A tyrosine on one helix of the target, a DUF4176 domain-containing protein from an unclassified Ligilactobacillus, meets CDR1, CDR2 and the framework of this nanobody (VHH) at once. The site around it is largely hydrophobic, with a glutamate offered by a neighbouring strand. All structures and outcomes here are computed predictions, and none comes from the bench.

Target sequence: MLPIGSIVKTKFSKNDSKLIIVSIMPESTMSGEKGYYDYGAFLYPIGQMGDEMAFFNDDDVTEVVYKGYDDNQWRKFDEYVVGQINKGEVKIPHLTAKEREE

Starting nanobody: QVQLQESGGGLVQAGGSLKLSCTASGLLFFLYTMGWFRQIARKKREFVASIAPFDGSTNYLDSVKGRFIISRDDAKNTLYLQMNSLKPEDTAVYYCAAARSLLARRLESYYSYWGQGTQVTVSS

Predicted complex (target, then binder):
């Protein structure tokens, strides 16, 4: 998974917009179903401008513009999360990201 | 929807032991700080113990330290409280709580999800 602070473009990006990842495995009911996404992010460079967070998955990432701080602490956490997923112990659905309606 | 369900409460003699359980659903349990709080009759709810995700760091109310052991089983989405050397003053309703915050520890206001509580009664 990408570390917090990574800057990415997704298949939903418009006008070359970028997102900065600030949350790993966020939980959400935005789809009408309780589940999780891989990432939560804000618009780069502004960051949080209210309650709205963009949610998306690894499969939605089209470009990694900048990889965030990747140290031993992050790698241990990443292994921990992947371990829980691989054991089949995640008990809420992995949600599919959708383009926001305007 | 998130659900926390406590069990294992009951009546026990002073000096005895009980083990409380809390099963969780509707959340990524392994990413949550989990806590036990208790409400003694006609008093404010007080912190008892907490356990962090990942590194398993624990915090205890001073009066239960050495007698109570908090633990978690992330495979079963279950939080435990082993209560030993029980005293009449431990009589309370015990609540399971969950927070997606490492700052939660002792602070009730950080906990977003709560169980319905289980009664523990310690007779002299």
């Amino acid at each position: 998974m990408l570390p917090i602070g990574s800057i990415v473009k997704t298949k939903f990006s418009k006008n070359d917009s970028k997102l900065i990842i600030v949350s790993i495995m966020p939980e959400s009911t935005m789809s009408g179903e309780k589940g999780y996404y891989d990432y939560g992010a804000f618009l780069y460079p502004i960051g949080q401008m209210g309650d709205e967070m963009a949610f998306f998955n690894d499969d939605d990432v089209t470009e990694v513009v900048y990889k965030g701080y990747d140290d031993n602490q992050w790698r241990k956490f990443d292994e921990y999360v992947v371990g829980q997923i691989n054991k089949g112990e995640v008990k809420i659905p992995h949600l599919t990201a959708k383009e926001r309606e305007e | 929807q998130v659900q926390l369900q406590e069990s294992g409460g009951g009546l026990v003699q002073a000096g005895g032991s009980l083990k409380l359980s809390c099963t969780a659903s509707g959340l990524l349990f392994f990413l949550y700080t989990m806590g036990w709080f208790r409400q003694i009759a006609r008093k404010k709810r007080e912190f008892v113990a907490s356990i962090a995700p990942f590194d398993g760091s624990t915090n205890y109310l001073d009066s239960v330290k050495g007698r109570f052991i908090i633990s978690r089983d992330d495979a079963k989405n279950t939080l435990y409280l082993q209560m030993n050397s029980l005293k009449p003053e431990d009589t309370a309703v015990y609540y399971c709580a969950a927070a997606r915050s490492l700052l939660a520890r002792r602070l009730e206001s950080y906990y977003s999800y709560w169980g319905q509580g289980t009664q523990v009664t310690v007779s002299s």

Numbering runs sequentially along each chain, with no antibody scheme. At the start, the binder's CDR1 supplies Leu28, Phe30, Leu31 and Tyr32, CDR2 supplies Phe54, and the framework adds Asp74 and Ala75. In CDR3, Arg100 forms a salt bridge with target Glu27 and hydrogen bonds to the backbone of target Ile24 and Met25.

## Mutant 1: L28Q

All told, the L28Q mutant is predicted to bind much more weakly than the starting design. Binder Leu28 nestles against target Met25, Glu27, Tyr36 and Ile92, and its backbone hydrogen bonds to Glu27. With glutamine, the nanobody has no reliable placement on the target. A polar amide probably pays to shed its water among these mostly greasy neighbours and gets little back.

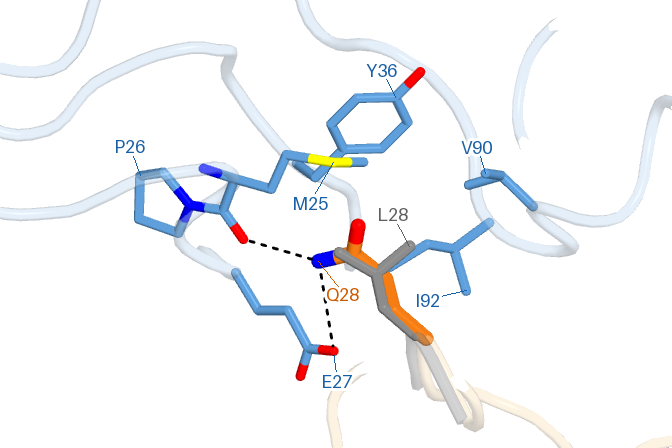
L28Q, with the old side chain in gray, the new one in orange, and target residues including Met25, Glu27, Tyr36 and Ile92 in blue. The close-ups each come from a single predicted structure, whose polar contacts are dashed; the text counts only contacts that most of the models share.

## Mutant 2: Y32D

Engineered into the best design so far, still the starting one, Y32D greatly loosens predicted binding. Binder Tyr32 lies against target Glu27 and hydrogen bonds to it. The mutant gives no trustworthy complex to inspect, but aspartate is shorter and would bring a negative charge toward another, which is a likely cost.

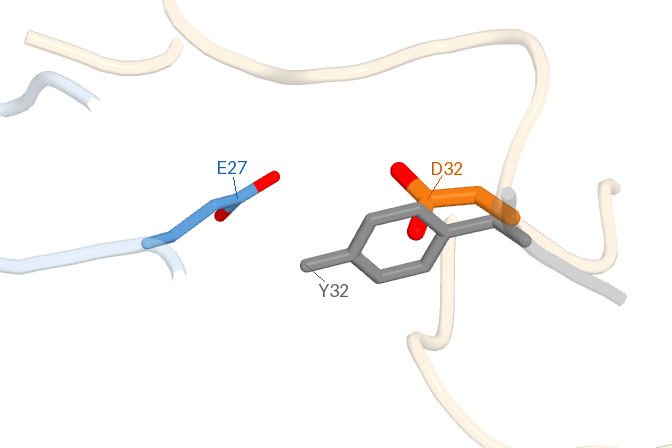
Y32D beside target Glu27.

## Mutant 3: Y32L

The modelled interaction between the target and the Y32L mutant suffers badly. Leucine carries no charge, yet the binding arrangement again becomes uncertain, so repulsion cannot be the whole story at this position. Losing the ring and the hydroxyl that engage target Glu27 seems to be damaging in itself.

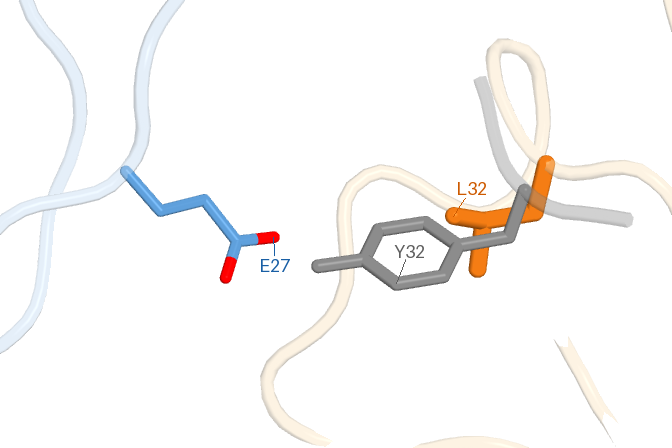
Y32L with target Glu27.

## Mutant 4: Y32I

With Y32I, predicted binding goes down sharply. Like leucine, isoleucine cannot replace the hydrogen bond to target Glu27, and no dependable new contacts emerge. Hydrocarbon alone appears to be a poor partner for this carboxylate.

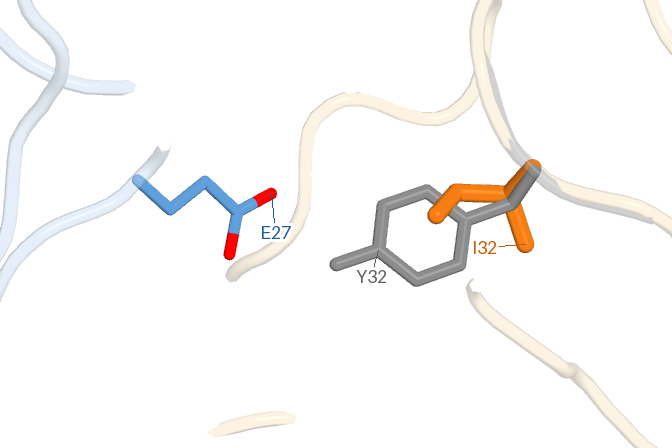
Y32I next to target Glu27.

## Mutant 5: F54I

For F54I, the computed consequence is that binding worsens. Binder Phe54 in CDR2 rests on Lys76, Phe77 and Tyr80 of the target helix, while the mutant cannot be placed with confidence. Isoleucine branches close to the backbone and may lack the reach to cover that surface.

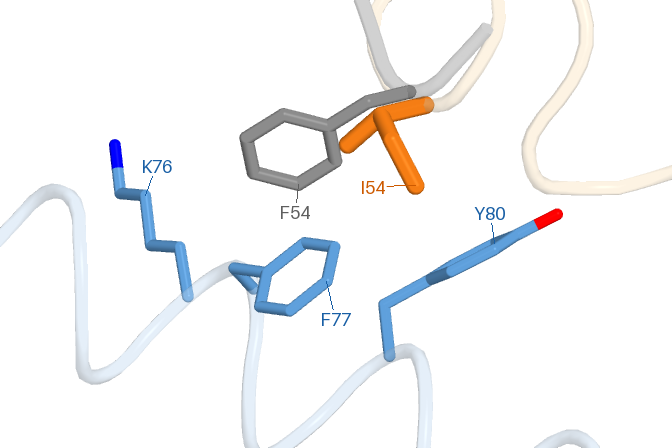
F54I with target Lys76, Phe77 and Tyr80.

## Mutant 6: F30L

If F30L is engineered into this binder, the target is expected to find it a much looser partner. Binder Phe30 touches target Met25, Tyr80, Val81 and Gln84, and its backbone hydrogen bonds to Tyr80. Leucine leaves the complex poorly defined, suggesting that hydrophobicity cannot stand in for the size and flat shape of the ring.

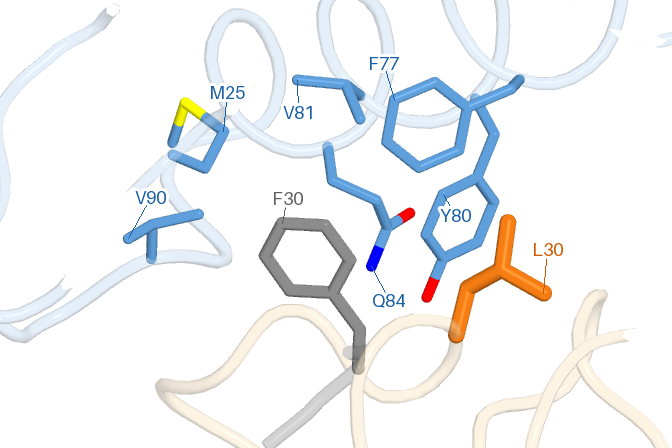
F30L among target Met25, Phe77, Tyr80, Val81, Gln84 and Val90.

## Mutant 7: Y32S

Overall, the Y32S mutant is predicted to bind more weakly, though the drop is smaller than with the earlier replacements of binder Tyr32. Serine keeps a hydroxyl but probably holds it too close to the backbone to meet target Glu27 as tyrosine does. Without a credible bound structure, the milder loss remains unexplained.

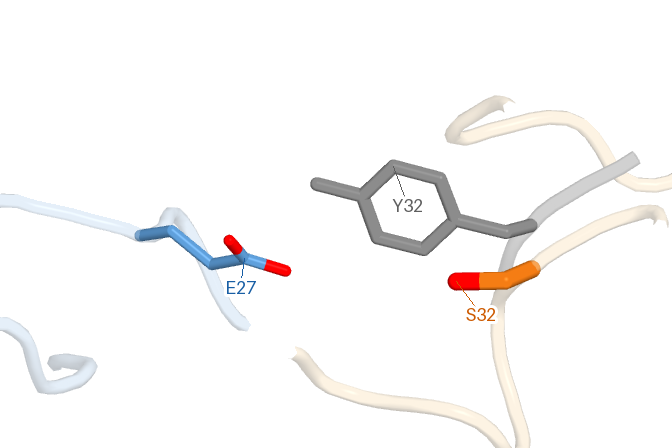
Y32S and target Glu27.

## Mutant 8: F30W

Built into the best design so far, F30W roughly preserves predicted binding. Tryptophan keeps the contacts of binder Phe30 and also reaches target Glu89, touching it and hydrogen bonding to its backbone. Elsewhere, binder Leu28 picks up target Val90 and binder Leu102 picks up target Phe77, while binder Phe54 leaves Phe77 and binder Asp74 loses its hydrogen bond to target Tyr80.

A larger aromatic seems to fit, with gains and losses perhaps cancelling. The substitution is not carried forward.

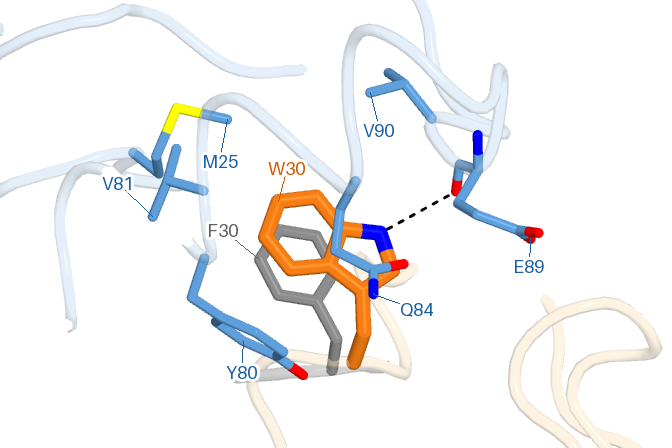
F30W among target Met25, Tyr80, Val81, Gln84, Glu89 and Val90.

## Mutant 9: F30V

The predicted interaction between the target and the F30V mutant suffers. No convincing arrangement of the two proteins results. Valine is presumably too small to span target Met25 and the helix as the phenyl ring does, although the contacts do not explain why it costs less than leucine.

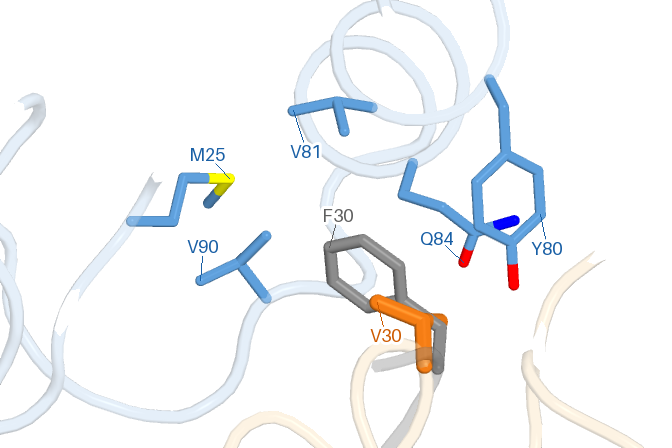
F30V laid onto the earlier design's pose, with target Met25, Tyr80, Val81, Gln84 and Val90.

## Mutant 10: F30N

What happens with F30N is that computed binding falls steeply. The ring's packing against target Met25, Tyr80 and Val81 gives way to an unresolved interface. Asparagine is both smaller and polar, so it plausibly sacrifices shape and hydrophobic burial together.

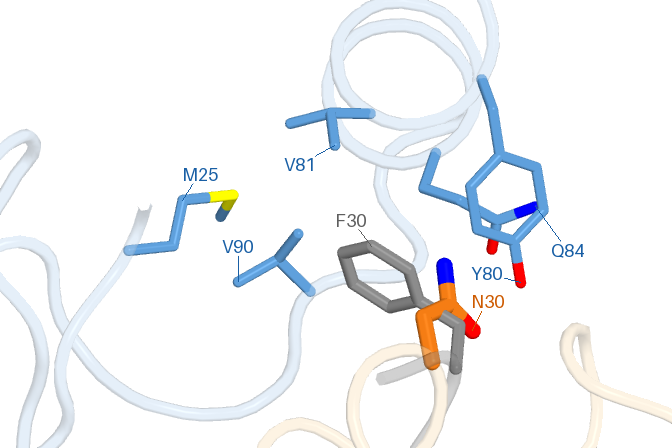
F30N superimposed on the earlier design's pose, with target Met25, Tyr80, Val81, Gln84 and Val90.

## Mutant 11: F30Y

In the case of F30Y, predicted binding worsens greatly. The only addition to binder Phe30 is a hydroxyl, yet the nanobody no longer settles reliably on the site. Since tryptophan is tolerated, bulk alone is an unlikely cause. A polar group at the very tip of the ring may sit badly near target Met25 and Val81.

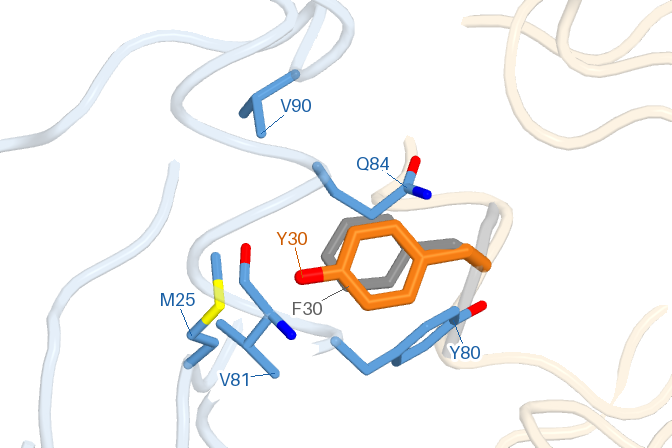
F30Y overlaid on the earlier design's pose, with target Met25, Tyr80, Val81, Gln84 and Val90.

## Mutant 12: R105L

Put R105L into this binder, and the target is predicted to find it a much tighter partner. Neither arginine nor leucine at this CDR3 position makes a lasting contact with the target, so the visible changes lie elsewhere. Binder Leu102 now leans on target Phe77, binder Phe30 trades target Met25 and Val81 for Glu89, and binder Asp74 gives up its hydrogen bond to target Tyr80.

The substitution may act indirectly, by changing how CDR3 sits. The contacts do not account for so large a gain, especially as the Leu102 contact also appears with F30W. R105L is carried forward in the new best design so far.

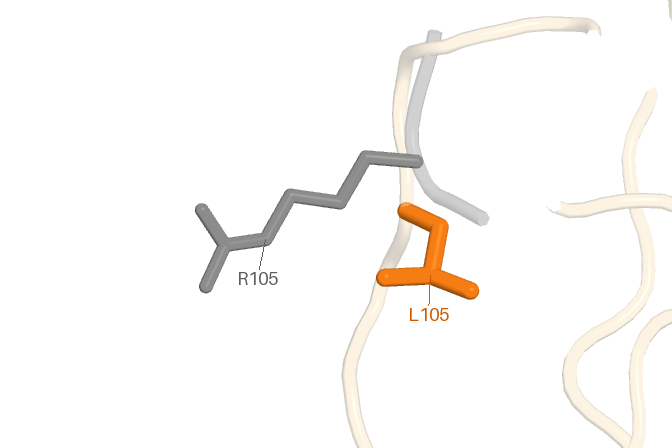
R105L, with no target residue close enough to be drawn.

## Mutant 13: L31H

All told, adding L31H gives much weaker predicted binding than R105L alone. Binder Leu31 in CDR1 sits against target Met25 and Phe77, and with histidine the docking becomes doubtful. Those nonpolar neighbours probably suit an aliphatic side chain better than a rigid, polar imidazole.

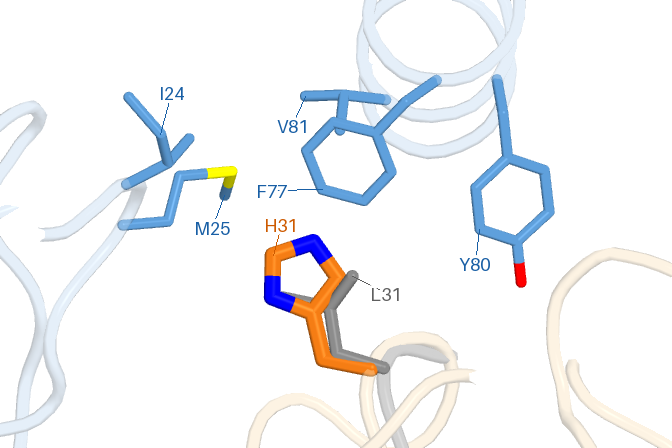
L31H with target Ile24, Met25, Phe77, Tyr80 and Val81.

## Mutant 14: F54M

Engineered into the best design so far, F54M tightens modelled binding. In the R105L background, binder Phe54 touches only target Lys76 and Tyr80. Methionine keeps both, recovers target Phe77 and adds a hydrogen bond from its own backbone to Tyr80.

A long, unbranched side chain may follow the helix surface more closely than a stiff ring. That would also fit the loss with the shorter, branched isoleucine, albeit in a different background. F54M is kept alongside R105L.

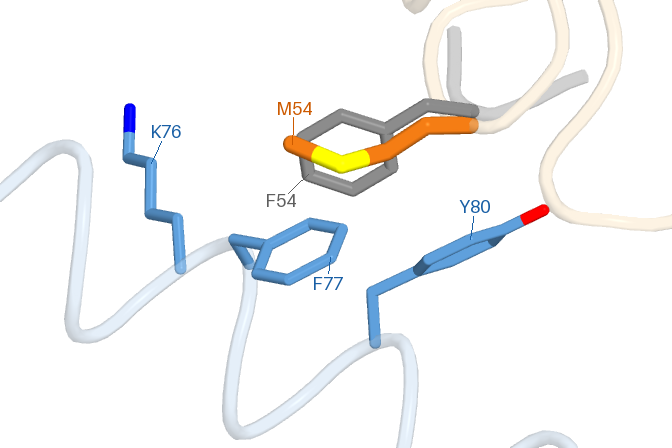
F54M with target Lys76, Phe77 and Tyr80.

## Mutant 15: F30I

The computed interaction suffers when F30I is added to the design carrying R105L and F54M. Here binder Phe30 contacts target Tyr80, Gln84, Glu89 and Val90. Isoleucine retains the backbone hydrogen bond to Tyr80 and most of that packing, but lets go of Glu89.

In the binder framework, Ala75 loses its backbone hydrogen bond to target Glu89, and Asp74 ends up near that glutamate's like charge. The ring may therefore help hold this target loop in a favorable position, and Phe30 stays.

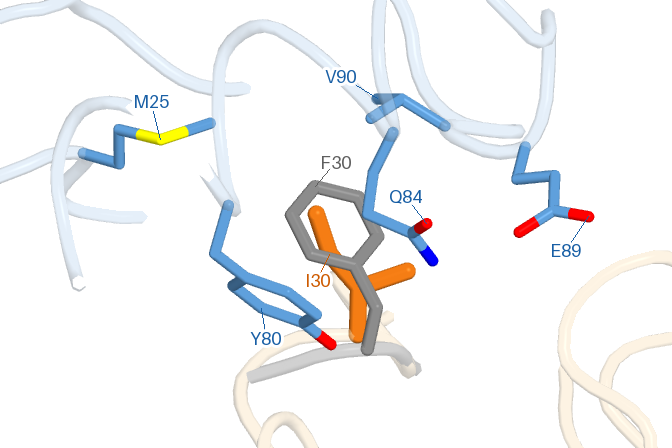
F30I among target Met25, Tyr80, Gln84, Glu89 and Val90.

## Mutant 16: F30N with R105L and F54M

With F30N in this newer background, predicted binding again goes down, this time less steeply and with an interpretable complex. Asparagine keeps the backbone hydrogen bond to target Tyr80 and the contact with Val90. It hydrogen bonds to Gln84 and the backbone of Glu89, but loses the ring's packing against Tyr80, Gln84 and Glu89.

Binder Leu28 also parts from target Tyr36, and binder Met54 from target Lys76. Binder Ala75 swaps its hydrogen bond to Glu89 for simple contact, binder Asp74 nears that same acid, and binder Asn77 meets target Lys91. The new polar bonds apparently do not repay these losses, and the substitution is dropped.

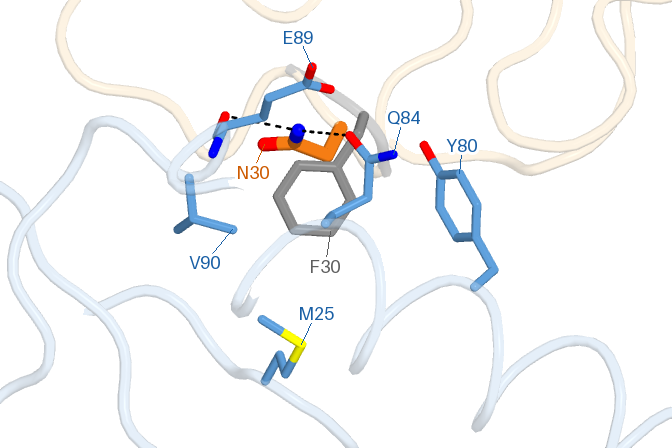
F30N among target Met25, Tyr80, Gln84, Glu89 and Val90.

## The resulting design

The best design overall carries R105L and F54M. Its interface is confidently modelled, and it is predicted to bind far better than the starting nanobody.

Final sequence: QVQLQESGGGLVQAGGSLKLSCTASGLLFFLYTMGWFRQIARKKREFVASIAPMDGSTNYLDSVKGRFIISRDDAKNTLYLQMNSLKPEDTAVYYCAAARSLLALRLESYYSYWGQGTQVTVSS

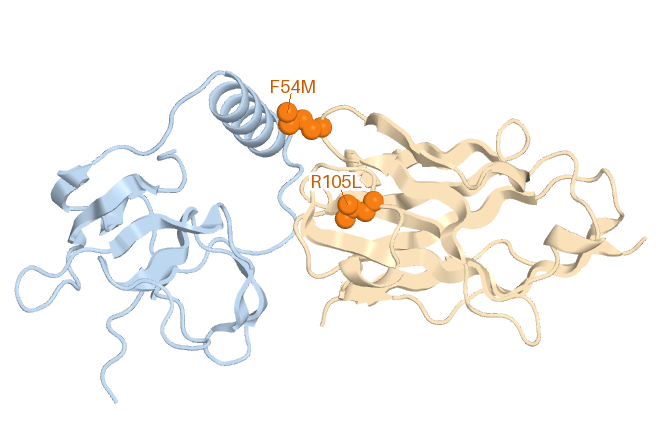
The whole final complex, with the target in pale blue, the binder in pale orange and the side chains changed by F54M and R105L as orange spheres.

The predictions favor a binder whose CDR1 covers the hydrophobic part of the site, with leucine at 28 against target Met25, Tyr36 and Ile92, and leucine at 31 against Met25 and Phe77. Binder position 30 prefers phenylalanine, or about equally tryptophan, beside target Tyr80. Target Glu27 is best served by binder Tyr32 among the residues tried, together with the salt bridge from Arg100, which is never varied. Flexible methionine suits binder position 54 on the target helix, and leucine is favored over arginine at 105, apparently for indirect reasons.

What the predictions disfavor is a polar residue at binder position 28 or 31, a short branched one at 54, and an acidic, aliphatic or small replacement for Tyr32. At position 30, they argue against tyrosine and against giving up the aromatic ring, even in exchange for extra hydrogen bonds.